Q: The target is a bacterial DUF3795 domain-containing protein.

Target sequence: MRQVAIALGTTIHPELIAPCGMNCAVCSHYLAFLNKIPLRKGITYCEGCRPTNKHCAMLRHKCQETLKLAEGEVDYCCDCDSYPCEKLSHLDRKYRERYGMSMIANLEEIRSLGLAEFIASQTDKYKCPRCGGLISVHNKKCFKCDKVVSWKE

Starting minibinder: QNLEHNKKLAKKFLDYLLEKYKKEAKEFGLDVEEYAKHALSHEFFDMFQNGFDSSDFLIEFIKLKGEEPSDEEMEEILEEAYEFFLEYLEQ

Modelled complex:
Amino acid sequence: MRQVAIALGTTIHPELIAPCGMNCAVCSHYLAFLNKIPLRKGITYCEGCRPTNKHCAMLRHKCQETLKLAEGEVDYCCDCDSYPCEKLSHLDRKYRERYGMSMIANLEEIRSLGLAEFIASQTDKYKCPRCGGLISVHNKKCFKCDKVVSWKE
Amino acid sequence: QNLEHNKKLAKKFLDYLLEKYKKEAKEFGLDVEEYAKHALSHEFFDMFQNGFDSSDFLIEFIKLKGEEPSDEEMEEILEEAYEFFLEYLEQ
């Protein structure tokens, strides 16, 4: 049985790679789940976009062709006839500007190298040099080594 | 005065999100209340962790306010909207 066994940075499970090219294993929401960081009242953990609801939550709410993702007609946005659509391009630009990460570059790497090589590259790119865990793309912290005790602080 | 204005904006903001997610739940054939609560929970996490402008809310908020909010105002509106979210959860 596959575990969600990315606890402390060993292997990024393929289902943590969202259809939009986001690596959920380095998402602050997912890392809060993995590290049991207390959340504010009423806020629930995220176990990844694919595992949580079988669709990328961000793209499910914003995708113009949600039925294609929901019905499995495409696994990644780079396989969509509208690629790169306006919604994906907007998300990509926001992430490039704010977090130094490109959804579209990730999708192109997946398409050209395959998922296994992409995951290996991501593991290396986000590896915490102190403990081997994963560093959040959003706040650049290792949730273990930087002693994150509140997901906001 | 300023606080009352921000509460009014925050309520409109939450109502917009709630209506959006309830409509999506109906389109997808999902339990409306469970989907809306789950979707709102994820949105508040993203906004608290990654900033108010990390969501689609900024554009709609600018429409409601008539101008781009300051960072301080965005934080105040987020906290007020969160309180309305907690009230929604108790229903």

A: Every structure and outcome here is a computed prediction rather than a measurement.

Q: What does F28→L/S41→Q/E79→Y do to the binder?

A: The modelled interaction gets much weaker. Binder S41 hydrogen-bonds to target T44, whereas the longer glutamine bonds to the backbone of target G42. Uncharged Y79 loses the salt bridge to target R40, and L28 trades target R60 and T66 for H61. The binder also shifts, so no single loss can be blamed.

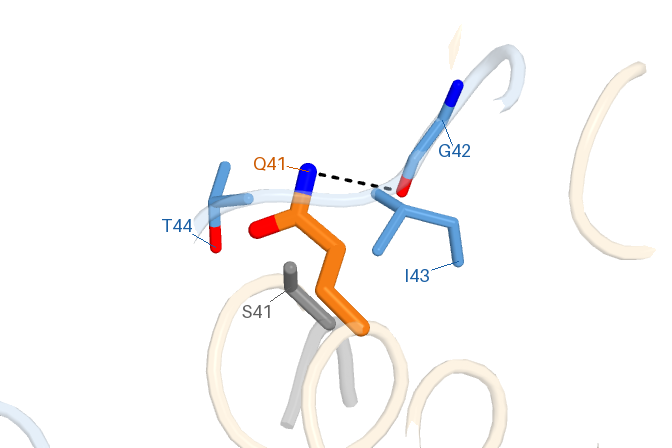
Binder S41→Q beside target G42, I43 and T44, with the old side chain gray, the new one orange and target residues blue. Only one of the repeated predictions is pictured each time, with dashes for its possible hydrogen bonds; the description keeps to bonds found in a majority of the models.

Q: What about Q49→Y/N50→G?

A: The predicted effect is about neutral, so the starting design remains the current lead. Binder Q49 rests against target S28 and W151; the larger tyrosine reaches L39, R40, W151 and K152. Glycine gives up N50's packing against target H138, and the binder repositions. Gains and losses may cancel.

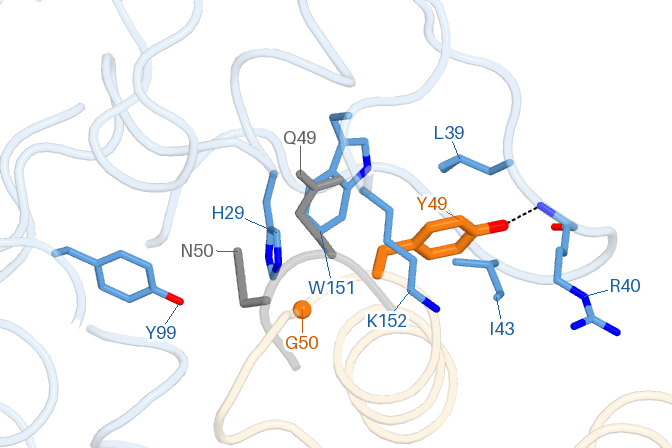
Binder Q49→Y/N50→G near target H29, L39, R40, W151 and K152.

Q: How does F48→R/D56→W fare?

A: It is predicted to impair binding severely. Binder F48, in the second helix, lies against target R40, I43 and W151, while D56, in the third, pairs with target K62. The mutant cannot be placed reliably, but arginine plausibly repels R40, and tryptophan cannot form a salt bridge.

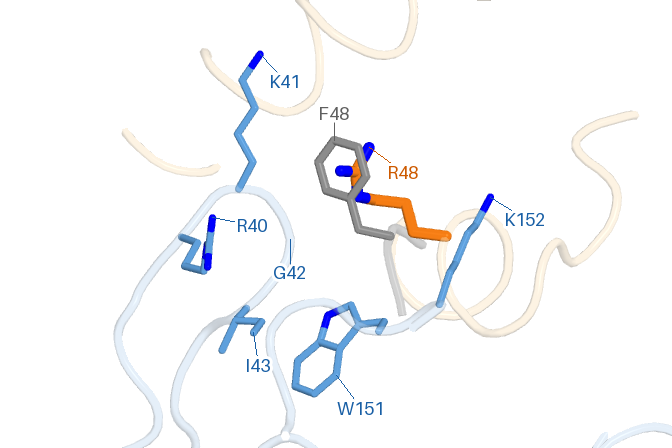
Binder F48→R among target R40, I43 and W151.

Q: And Y35→I/H38→N/Y82→E?

A: The predicted effect is strongly negative, with no dependable binding arrangement. Binder Y35 and H38 only graze the target, but Y82, in the fourth helix, leans on target R40 and hydrogen-bonds to the K41 backbone. Losing that ring is a likely cause, though it is not isolated.

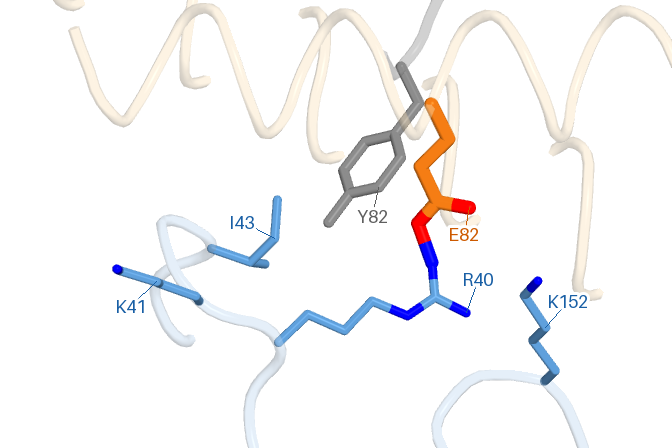
Binder Y82→E beside target R40, K41, I43 and K152.

Q: What happens with Y21→T/D53→E/Y82→W?

A: The modelled interaction becomes far weaker, and its geometry is uncertain. Tryptophan keeps binder position 82 aromatic but is bulkier and lacks the hydroxyl. Glutamate lengthens the loop residue that pairs with target R98, and threonine replaces a tyrosine that just brushes target H61. Any of these could contribute.

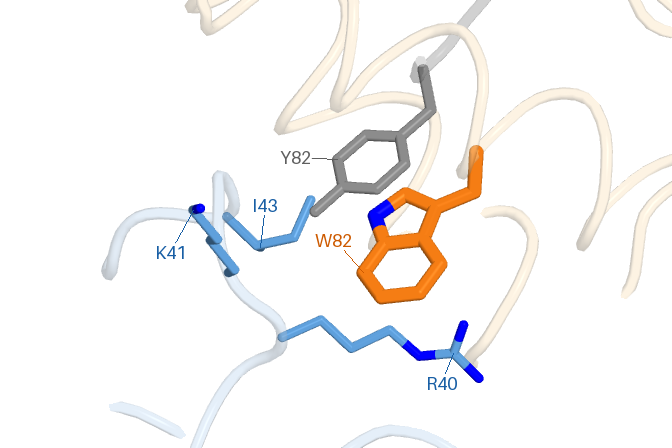
Binder Y82→W next to target R40, K41 and I43.

Q: What does Y21→F/F44→Y/D53→E give?

A: A large negative effect is predicted, with no trustworthy placement. Binder F44 touches target I43, a nonpolar neighbor that may not suit an added hydroxyl. D53→E recurs, suggesting that side-chain length matters near target R98, but both mutants carrying it also replace binder Y21.

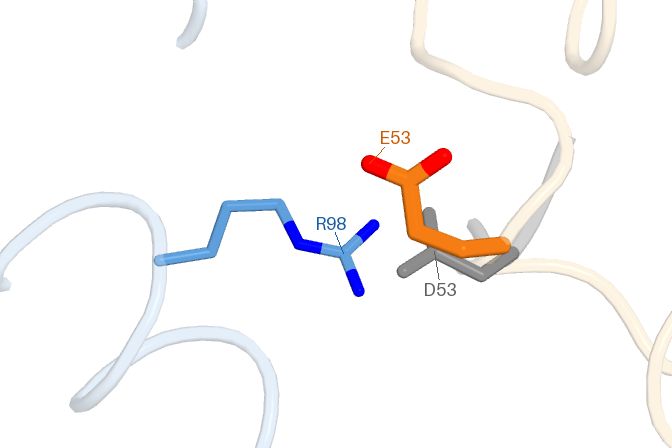
Binder D53→E near target R98, overlaid on the current lead's pose.

Q: How about N50→G/E79→R/Y82→N?

A: This is predicted to impair binding greatly. Binder E79 and Y82 both hold target R40, by charge and by packing respectively. The new contacts are uncertain, but reversing the charge and removing the ring probably matter more than N50→G, which also appears in the neutral mutant.

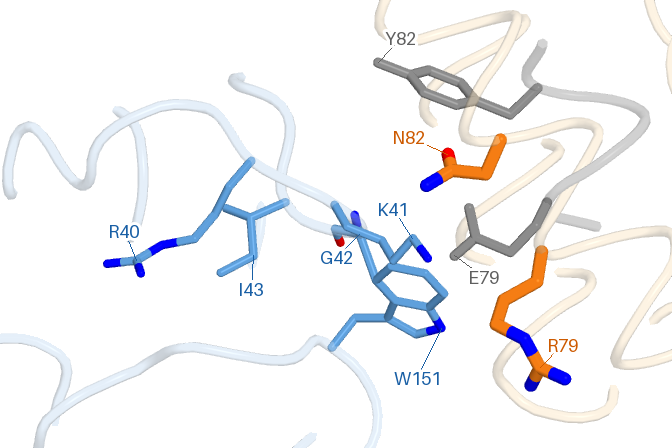
Binder E79→R/Y82→N by target R40, K41, G42 and I43.

Q: What comes of F45→I/E79→L?

A: The modelled interaction gets much weaker, leaving no reliable structure for the complex. Binder F45 nestles among target S28, H29, A32, L39, I43 and W151, a patch that smaller, branched isoleucine may fill poorly. Leucine also removes the charge facing target R40, so the causes cannot be separated.

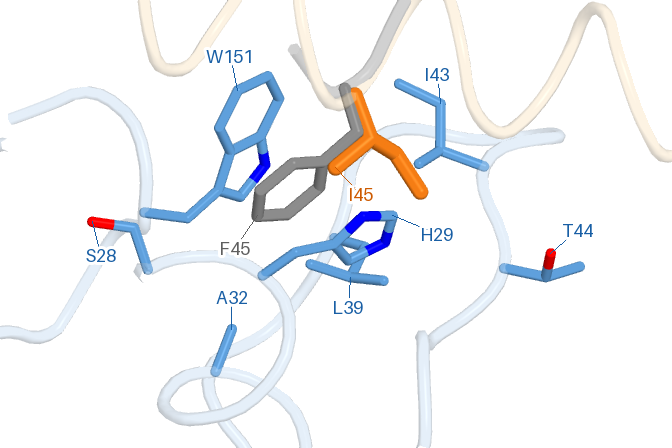
Binder F45→I overlaid on the current lead's pose, among target S28, H29, A32, L39, I43 and W151.

Q: And H38→S/S41→M/E90→Y?

A: Its predicted effect is heavily negative, and the binder's position is unresolved. Binder H38 and E90 hardly meet the target, whereas S41 hydrogen-bonds to target T44. Methionine is larger and has no hydroxyl. As with glutamine earlier, a long side chain may not suit this close approach.

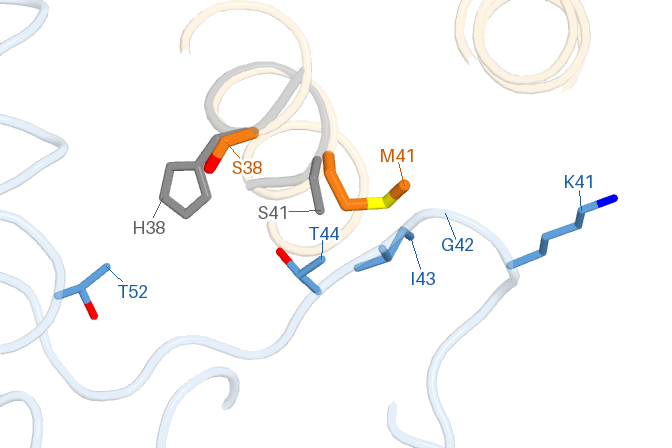
Binder H38→S/S41→M superimposed on the current lead's pose, near target G42, T44 and T52.

Q: What does F45→W/Q49→Y do?

A: It is predicted to improve binding and becomes the current lead. Binder W45 keeps target S28, H29, I43 and W151 but loses A32 and L39. Y49 adds a hydrogen bond to target S28 and packing against H138 and K152, while binder N50 gains a hydrogen bond to target Y99. Tyrosine's reach and hydroxyl may explain the gain, though neither substitution appears alone.

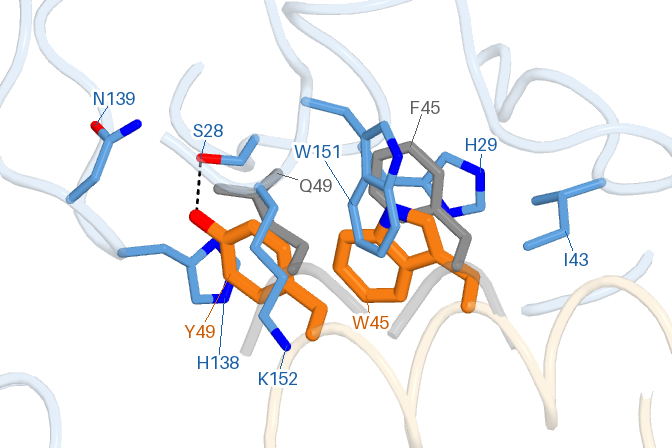
Binder F45→W/Q49→Y with target S28, H29, I43, H138, W151 and K152.

Q: From that design, what about W45→F/F52→P/S70→T?

A: The modelled interaction gets stronger, making this the current lead. The restored binder F45 regains target A32 and L39 and leaves W151. In a binder loop, P52 now meets W151, where F52 had no lasting contact; proline rings often sit well against aromatic faces. Position 70 has no stable target contact either way.

The binder shifts too: its H42 hydrogen-bonds to target H29, and Y49 moves from target S28 to L39, V149 and S150, bonding to the R40 backbone. The credit belongs to the substitutions together.

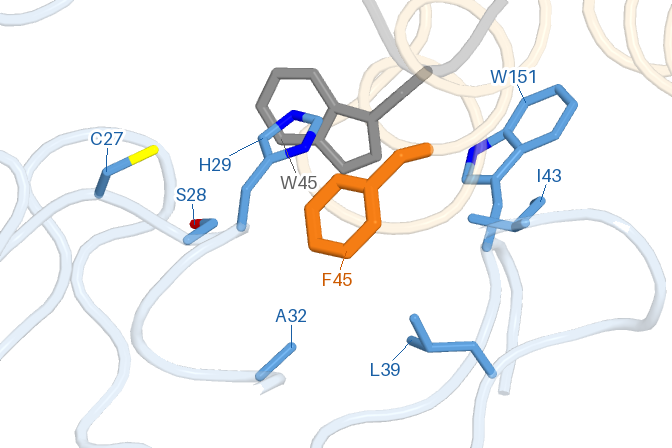
Binder W45→F amid target S28, H29, A32, L39, I43 and W151.

Q: How does F48→D/Y49→D/L86→K compare?

A: The predicted effect is sharply negative, with no credible docking. Binder F48 and Y49 cover target loop residues, including L39, I43 and V149, which short, charged aspartates are ill suited to bury. Lysine replaces a leucine resting on target K41, possibly adding repulsion.

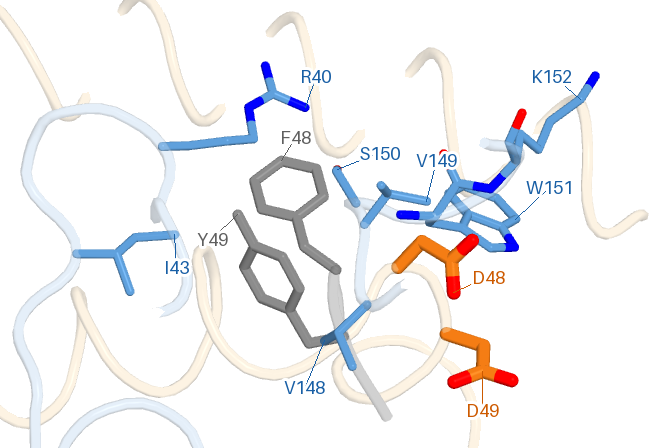
Binder F48→D/Y49→D placed on the current lead's pose, beside target R40, I43, V149, S150 and W151.

Q: What happens with F48→Y/L86→F?

A: The modelled interaction gets weaker. Binder Y48 keeps the backbone hydrogen bond with target W151 and gains a bond to R40, but loses packing against I43 and S150. F86 touches target K41 just as leucine does. The new polar contact may not repay the lost packing.

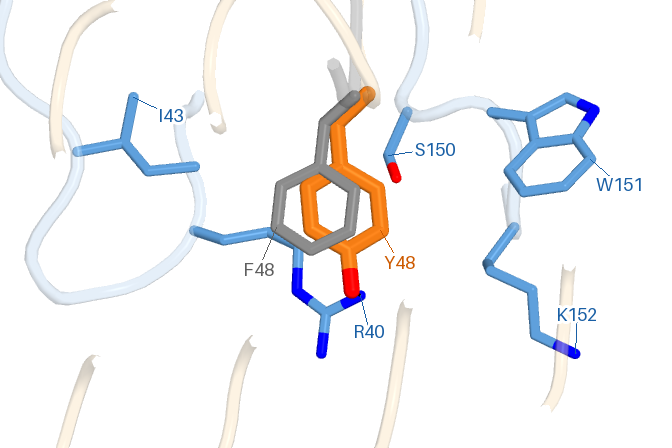
Binder F48→Y near target R40, I43, S150 and W151.

Q: And F45→L/I59→V/E75→K?

A: This mutant is predicted to impair binding. As the binder shifts, its smaller L45 loses target S28, A32 and L39, though it picks up W151. Binder E75 lies against target W151 and forms a salt bridge with K152; lysine keeps neither contact, perhaps through charge repulsion. Position 59 stays off the interface, so contacts cannot explain its role.

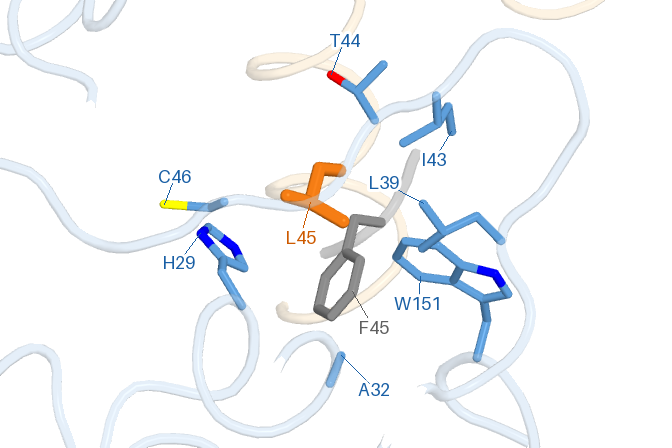
Binder F45→L among target H29, A32, L39, I43 and W151.

Q: What does D46→Y/F85→H do?

A: The modelled interaction becomes much weaker. Binder D46 hydrogen-bonds to target H29, while tyrosine only packs against H29 and H138. H85 swaps phenylalanine's packing against target G42 for a bond to its backbone. Binder S41, H42 and Y49 also lose hydrogen bonds to target G42, H29 and N139 respectively, suggesting a wider disturbance of the polar network.

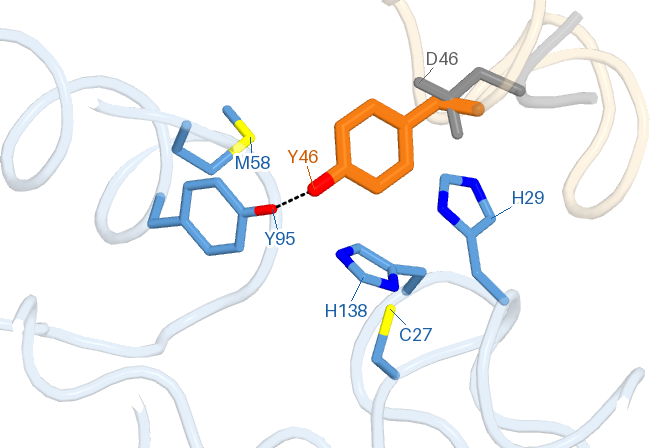
Binder D46→Y beside target C27, H29, M58, Y95 and H138.

Q: Which design is best overall?

A: The one carrying Q49→Y/F52→P/S70→T, with F45 restored. Its modelled interaction is much stronger than the starting design's, and its interface is predicted with confidence.

Final sequence: QNLEHNKKLAKKFLDYLLEKYKKEAKEFGLDVEEYAKHALSHEFFDMFYNGPDSSDFLIEFIKLKGEEPTDEEMEEILEEAYEFFLEYLEQ

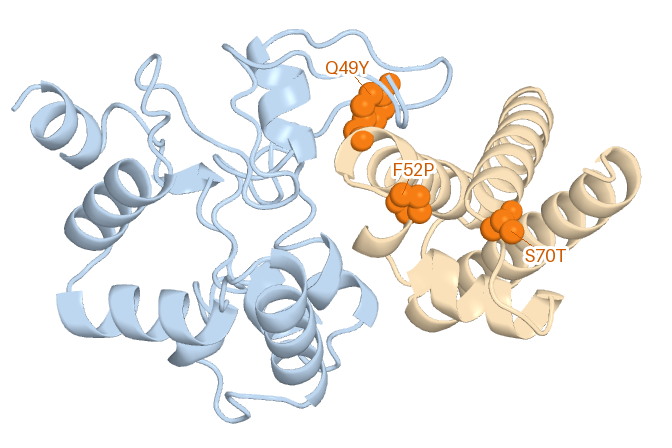
The final complex, with the target pale blue, the binder pale orange and side chains that differ from the start as orange spheres.

Q: What does this target want from a binder?

A: The predictions favor an aromatic cluster on the binder's second helix: F45 against target H29, A32, L39 and I43, F48 against R40 and I43, and Y49 against L39, V149 and S150. Tryptophan also appears workable at 45, and the best design has loop residue P52 against target W151.

Around that cluster, they favor compact polar groups, with binder S41 at target T44, H42 and D46 at H29, and N50 at S28 and N139. The fourth helix supplies acidic E75 and E79 for target K152 and R40, plus Y82, F85 and L86 to cover target R40 through G42.

Since the substitutions come in groups, individual lessons remain inferences. Still, the predictions disfavor mutants that shrink or charge the aromatics, add hydroxyls at binder positions 44 or 48, enlarge positions 41 or 46, or bring positive charge toward target R40, K41 and K152.